Binder variants against a bacterial aspartyl protease

Target, a bacterial aspartyl protease: MDDVGLLRTTIEVQNWELRGPRRELREALVDTGSEYTWIPRRVLEELEIVAQRLQSFEVADGRHIERHIGYALIRVAGMEAPDLVVFAEPGDMTLLGAHSLEGLNLKLDPIRRELIPAGPVITASA

Starting design, an 84-residue minibinder: SVFEALARELPGFDERDLRRFARRLHEAYAEEPERGREFLRNFLEYVRRQRAQPISERQILHAMRWFSMHLHLRRELLETERRQ

The predicted pose of the binder on its target:
Amino acid sequence: MDDVGLLRTTIEVQNWELRGPRRELREALVDTGSEYTWIPRRVLEELEIVAQRLQSFEVADGRHIERHIGYALIRVAGMEAPDLVVFAEPGDMTLLGAHSLEGLNLKLDPIRRELIPAGPVITASA
Amino acid sequence: SVFEALARELPGFDERDLRRFARRLHEAYAEEPERGREFLRNFLEYVRRQRAQPISERQILHAMRWFSMHLHLRRELLETERRQ
Repeated sequence: MDDVGLLRTTIEVQNWELRGPRRELREALVDTGSEYTWIPRRVLEELEIVAQRLQSFEVADGRHIERHIGYALIRVAGMEAPDLVVFAEPGDMTLLGAHSLEGLNLKLDPIRRELIPAGPVITASA
Repeated sequence: SVFEALARELPGFDERDLRRFARRLHEAYAEEPERGREFLRNFLEYVRRQRAQPISERQILHAMRWFSMHLHLRRELLETERRQ
């Protein structure tokens, strides 16, 4: 059991293309070891999020599994960003992943166990 | 055009990124232009909402480049399915 250092947070998920309603998920695990955000398939289907393609993922025991991915608008801690979400099957966790945190400009503060702004954004020159 | 709308809303961004996004969006929705326009509208609304915050450029660039890649992959998948 690895409960030490775990952070759960509320996320809101919305269909990027149609917009429409938002769905609140109160117990998403913040997991910086996971590249992608995982949302229960039922929730994504209720939001009418289109499965864009099948993608392979490596799980902790070295096996590879396949899950669909789609686009969503994600809101966390007053920030929002579009991102790729994985259609999680029953038994998968609901995860807020590293790619979403990057897009939201958030990082995990391990001492306070909270999401905080990632700091100054370096302005890209065109 | 899509590029002109992006350039107006994103002054100072690298034109190569803007043109790539515009092309990929146009190609991904070539058979569904109304959906492509809605996608663009949604993206520009996101851009405007980010400008209300003190930290915006990295988030916008991240979203644009990510979408450019995934719009391309979506197009490739659809073409593969038609050939089967």

The site lay across the target's strands and neighbouring loops. Helix 3 of the binder faced target Trp16, Glu17, Arg19 and Glu80, while helix 4 ran from target Asn105 past Pro82 and Tyr71 to Arg53. All structures and outcomes here were computed from models of the interface, not measured.

Trial 1. Trp66Val was predicted to bind far better than the start and became the running best. On helix 4, the tryptophan had rested against target Leu84 and His99, whereas valine met Tyr71, Pro82 and Asp83. The binder shifted: its His70 gained hydrogen bonds to target Gln52, and its Asn42 lost those to the target's Trp16 loop. The smaller side chain probably let the helix settle against the strands.

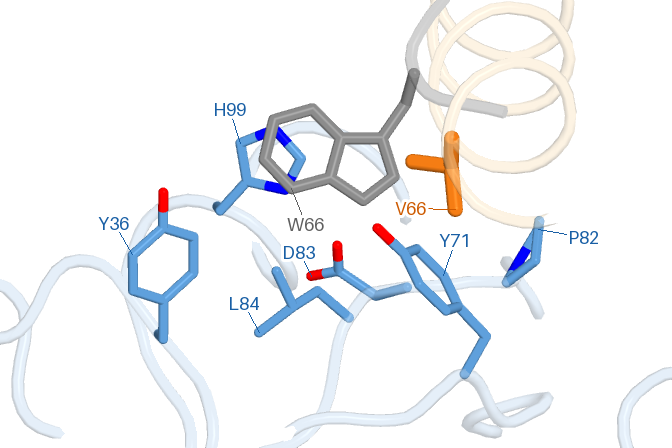
Trp66Val, with the old side chain gray, the new one orange and target residues blue, including Tyr71, Pro82, Asp83, Leu84 and His99. Dashes in these pictures mark polar contacts in a single prediction; a bond that most other predictions lack is treated as absent in the text.

Trial 2. His70Tyr left predicted binding about level with the running best and was not kept. Like histidine, tyrosine touched target Tyr71 and made a backbone hydrogen bond to Gln52, but its side chain bonded to target Glu17 instead of Gln52. Exchanging one polar ring for another seemed an even trade.

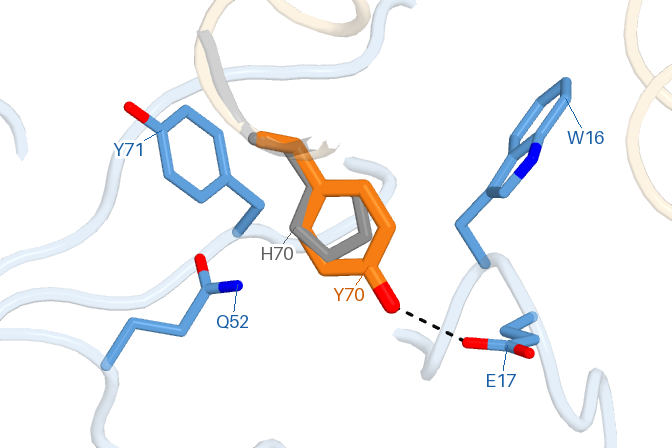
His70Tyr beside target Trp16, Glu17, Gln52 and Tyr71.

Trial 3. With Pro54Gly + Leu73Asp, the design was predicted to bind better, and both replacements were carried forward. Aspartate kept leucine's contacts with target Gln52, Arg53 and Tyr71, while its carboxylate added a salt bridge to Arg53 and a hydrogen bond to Tyr71. In the binder's loop, proline had made no lasting contact, and glycine only grazed the target around Val121. Either the polar pairing or a more flexible loop could have helped.

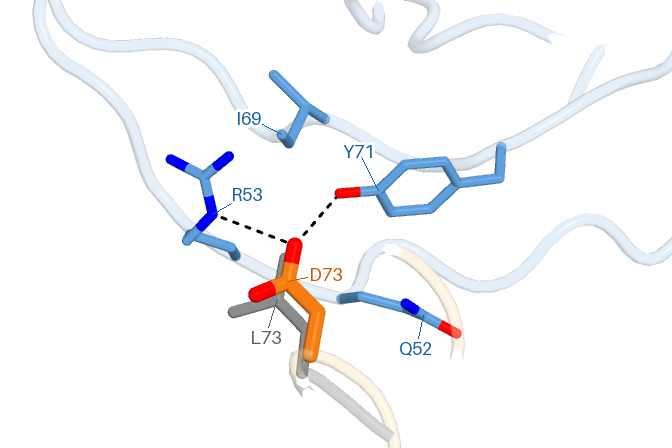
Leu73Asp among target Gln52, Arg53, Ile69 and Tyr71.

Trial 4. His70Ala was predicted to bind better and joined the running best. Alanine gave up histidine's hydrogen bonds to target Gln52, stayed against Tyr71 and also met Trp16. Elsewhere, binder Phe39 reached target Glu17, and binder Asn42 bonded to the backbone of target Leu18. A methyl group may have suited the space by the target's aromatic rings better than either histidine or tyrosine.

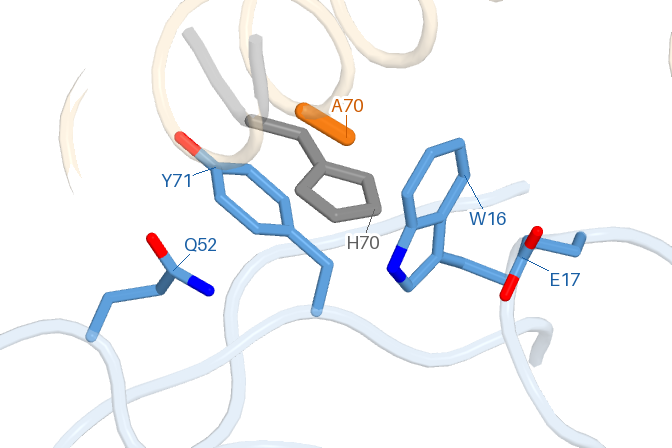
His70Ala with target Trp16, Glu17, Gln52 and Tyr71.

Trial 5. Ala63Tyr made little difference to predicted binding, so alanine stayed. Tyrosine preserved the contact with target Pro82, extended to Ala81 and hydrogen-bonded to the backbone of Gly103. Binder Gln59 meanwhile lost its bond to the backbone of target Glu102, which may have offset the additions.

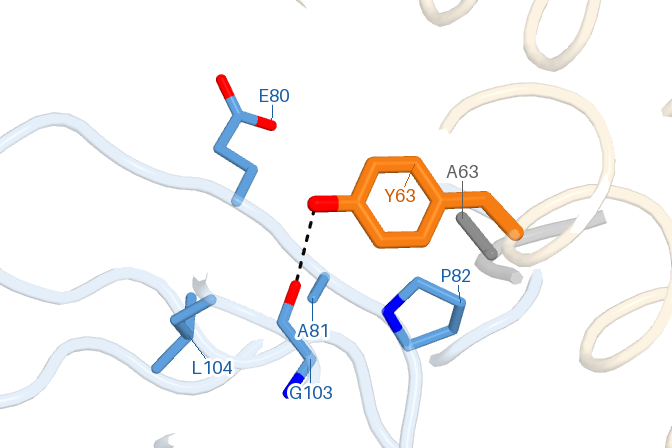
Ala63Tyr near target Ala81, Pro82 and Gly103.

Trial 6. Met69Ile was predicted to bind about as well as the running best and was set aside. Both side chains lay against target Tyr71, although binder Val66 lost touch with that ring. Either nonpolar shape appeared adequate here.

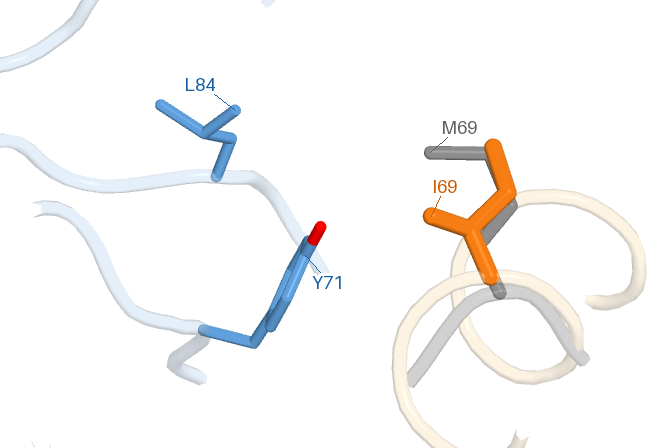
Met69Ile next to target Tyr71 and Leu84.

Trial 7. After His62Arg, predicted binding was essentially unchanged, and the running best stood. Histidine had only brushed target His99 and Gly103, while arginine lay along Glu102 and Gly103 and formed a salt bridge with Glu102. The cost of ordering a long side chain and stripping its water may have cancelled the attraction.

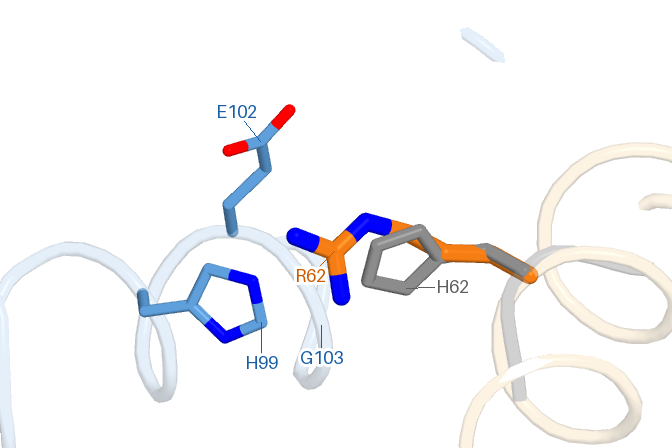
His62Arg with target His99, Glu102 and Gly103.

Trial 8. Asn42Ile + Tyr46Arg was predicted to bind far worse and was dropped. Asparagine had touched target Leu18 and bonded to its backbone, and tyrosine had covered target Leu18 and Glu80 while bonding to the Glu80 backbone. Neither new residue held a stable contact, and the binder took a different pose. This stretch of helix 3 probably anchored the original placement, though the two replacements could not be judged separately.

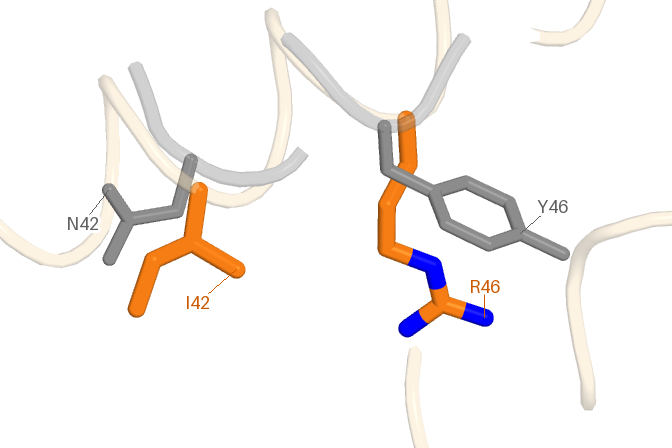
Asn42Ile + Tyr46Arg, with the earlier binder superposed on the variant's pose.

Trial 9. Ile55Val neither improved nor weakened predicted binding appreciably, and isoleucine was retained. Shortening this loop residue reduced its packing against target Met79 to a glancing touch, suggesting that the contact contributed little.

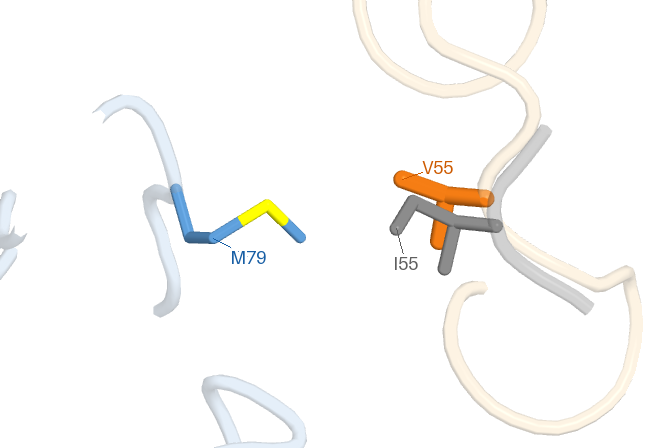
Ile55Val beside target Met79.

Trial 10. The Gly54Tyr + His62Phe variant was predicted to bind far worse and was discarded. Glycine had skimmed target Val121, and histidine had skimmed target His99 and Gly103. The variant could not be placed reliably on the target, so no new contacts could explain the result or assign it to either replacement.

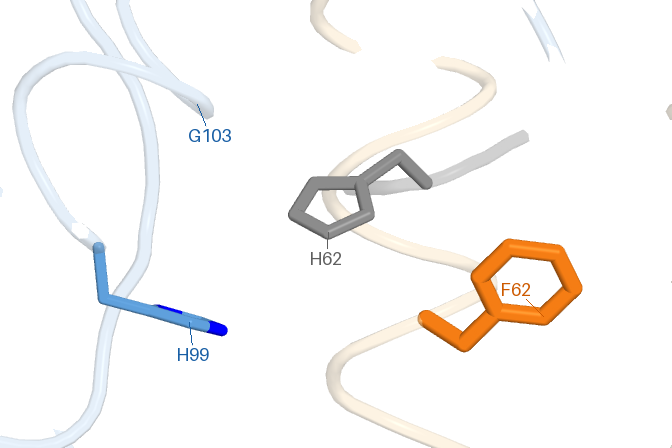
His62Phe with target His99 and Gly103.

Trial 11. Phe39Tyr gave much the same predicted binding as the running best and was not adopted. Both rings sat against target Trp16 and Glu17, and the added hydroxyl found no hydrogen-bond partner on the target. The ring itself seemed to supply the contact.

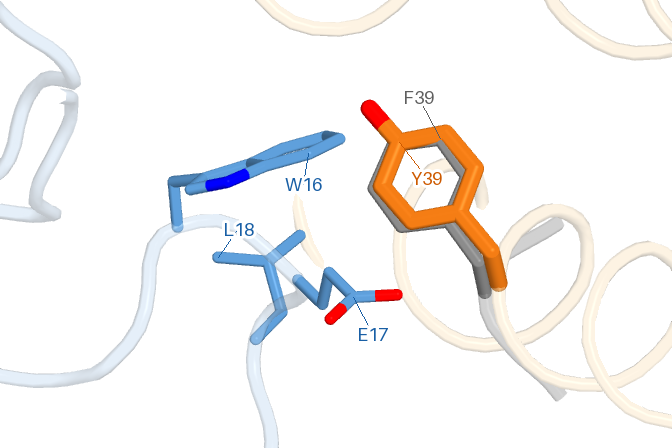
Phe39Tyr by target Trp16, Glu17 and Leu18.

Trial 12. Tyr29Met + Ala70Ile was predicted to bind far worse, and neither replacement was kept. On helix 2, methionine lost tyrosine's packing and hydrogen bond with target Glu17. Isoleucine touched target Trp16 and Tyr71 as alanine had, but binder Asn42 lost its bond to target Leu18. The missing hydroxyl, crowding by the branched side chain, or both could have been responsible.

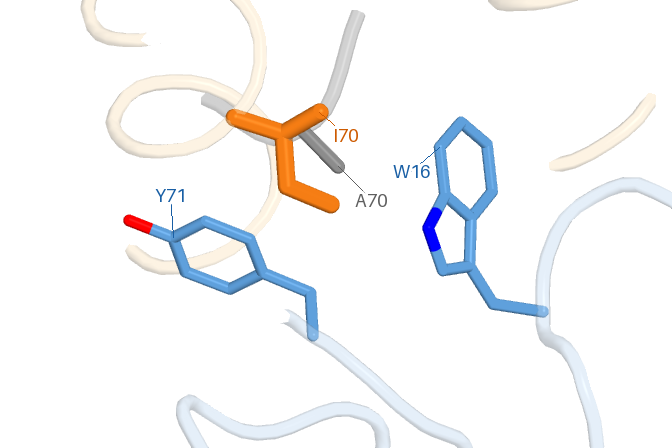
Ala70Ile with target Trp16 and Tyr71.

Trial 13. With Ser56Asp + Asp73Glu, predicted binding hardly moved, and the running best remained. The loop aspartate reached target Val121, where serine had had no regular partner. Glutamate reproduced the salt bridge to target Arg53 and the hydrogen bond to Tyr71, so binder position 73 apparently had room for a longer acid.

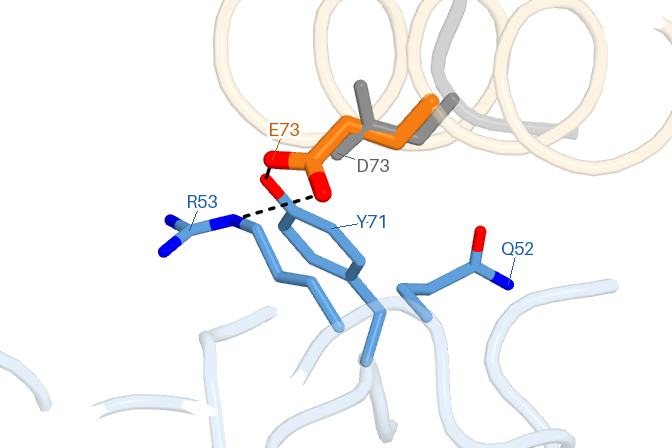
Asp73Glu among target Gln52, Arg53 and Tyr71.

Trial 14. Asp73Val was predicted to bind about equally well, and aspartate stayed. Valine still leaned on target Gln52 and Tyr71 but made neither the salt bridge nor the hydrogen bond. Those polar links therefore seemed dispensable, which cautioned against crediting them for the gain in trial 3.

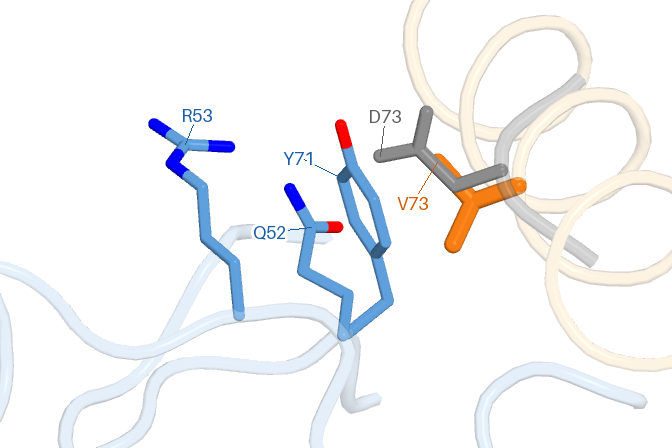
Asp73Val beside target Gln52, Arg53 and Tyr71.

Trial 15. Arg51Lys + Phe67Asp was predicted to bind worse and was not carried forward. Neither residue at binder position 51 engaged the target consistently. Phenylalanine had covered target Trp16, Leu18 and Pro82, whereas aspartate no longer reached Leu18, and binder Asn42 also let go of that residue. Placing a charge against this nonpolar patch was the likelier cause, although it was not tested alone.

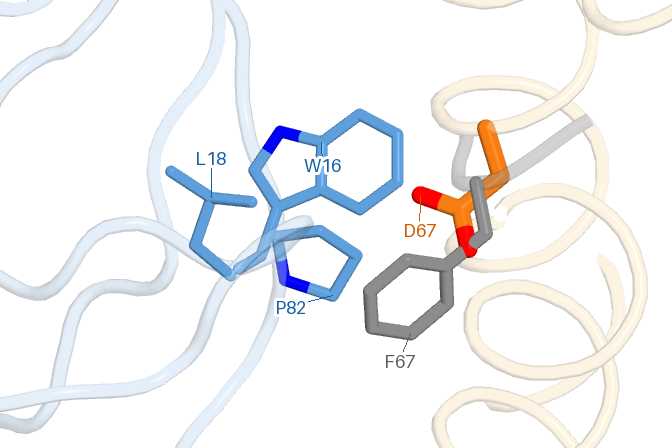
Phe67Asp with target Trp16, Leu18 and Pro82.

Trial 16. Gln50Met brought no clear change in predicted binding, so glutamine remained. Methionine made fuller contact with target Glu80, which glutamine had only grazed. A nonpolar side chain probably had little to gain beside a charged one.

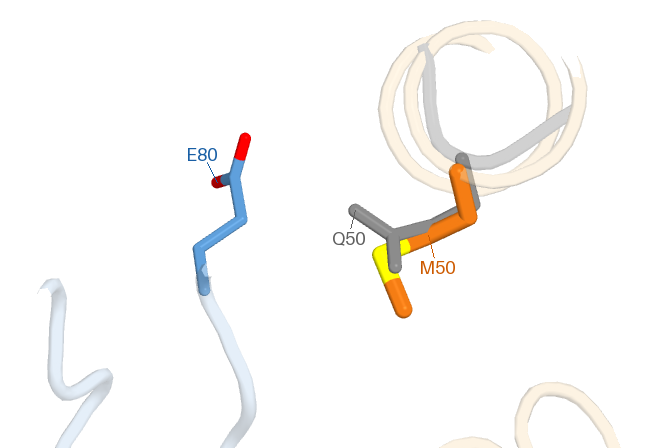
Gln50Met next to target Glu80.

Trial 17. Gly54Ala was predicted to bind much like the running best and was not kept. A faint contact with target Val121 gave way to an equally faint one with Ile122. The binder's loop apparently did not need glycine's full flexibility.

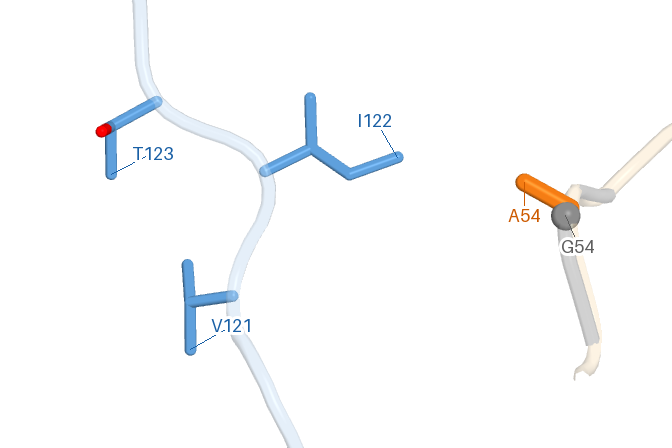
Gly54Ala near target Val121, Ile122 and Thr123.

The overall best was the design from trial 4, carrying Pro54Gly + Trp66Val + His70Ala + Leu73Asp. It was predicted to bind far better than the start, and its interface was modelled with confidence.

Final design: SVFEALARELPGFDERDLRRFARRLHEAYAEEPERGREFLRNFLEYVRRQRAQGISERQILHAMRVFSMALHDRRELLETERRQ

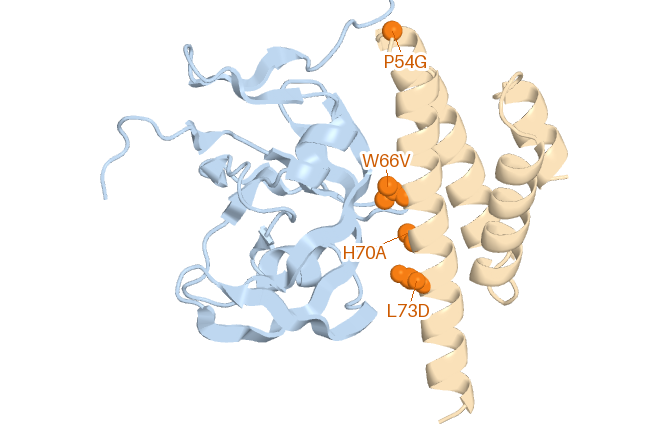
The whole final complex, with the target pale blue, the binder pale orange and side chains that differ from the start as orange spheres.

The predictions favored a compact, nonpolar face on helix 4 against target Trp16, Tyr71 and Pro82. On the binder, this meant valine rather than tryptophan at 66 and alanine rather than a ring at 70, each supported by a single replacement, with phenylalanine beside them at 67. They also favored keeping binder Tyr29, Asn42 and Tyr46, whose polar groups bonded to target Glu17 and the backbones of Leu18 and Glu80, although the evidence for these and for binder Phe67 came from paired replacements.

Binder position 39 accepted either aromatic ring tried, 69 took methionine or isoleucine, 73 an acid or valine, and 54 glycine or alanine. Extra contacts from binder positions 50, 62 and 63 brought no predicted benefit. The changes to avoid, as far as the pairs could show, were removing the hydrogen-bonding side chains at binder 29, 42 and 46, putting a charge at 67, enlarging 70, and introducing large aromatic residues at 54 and 62 together.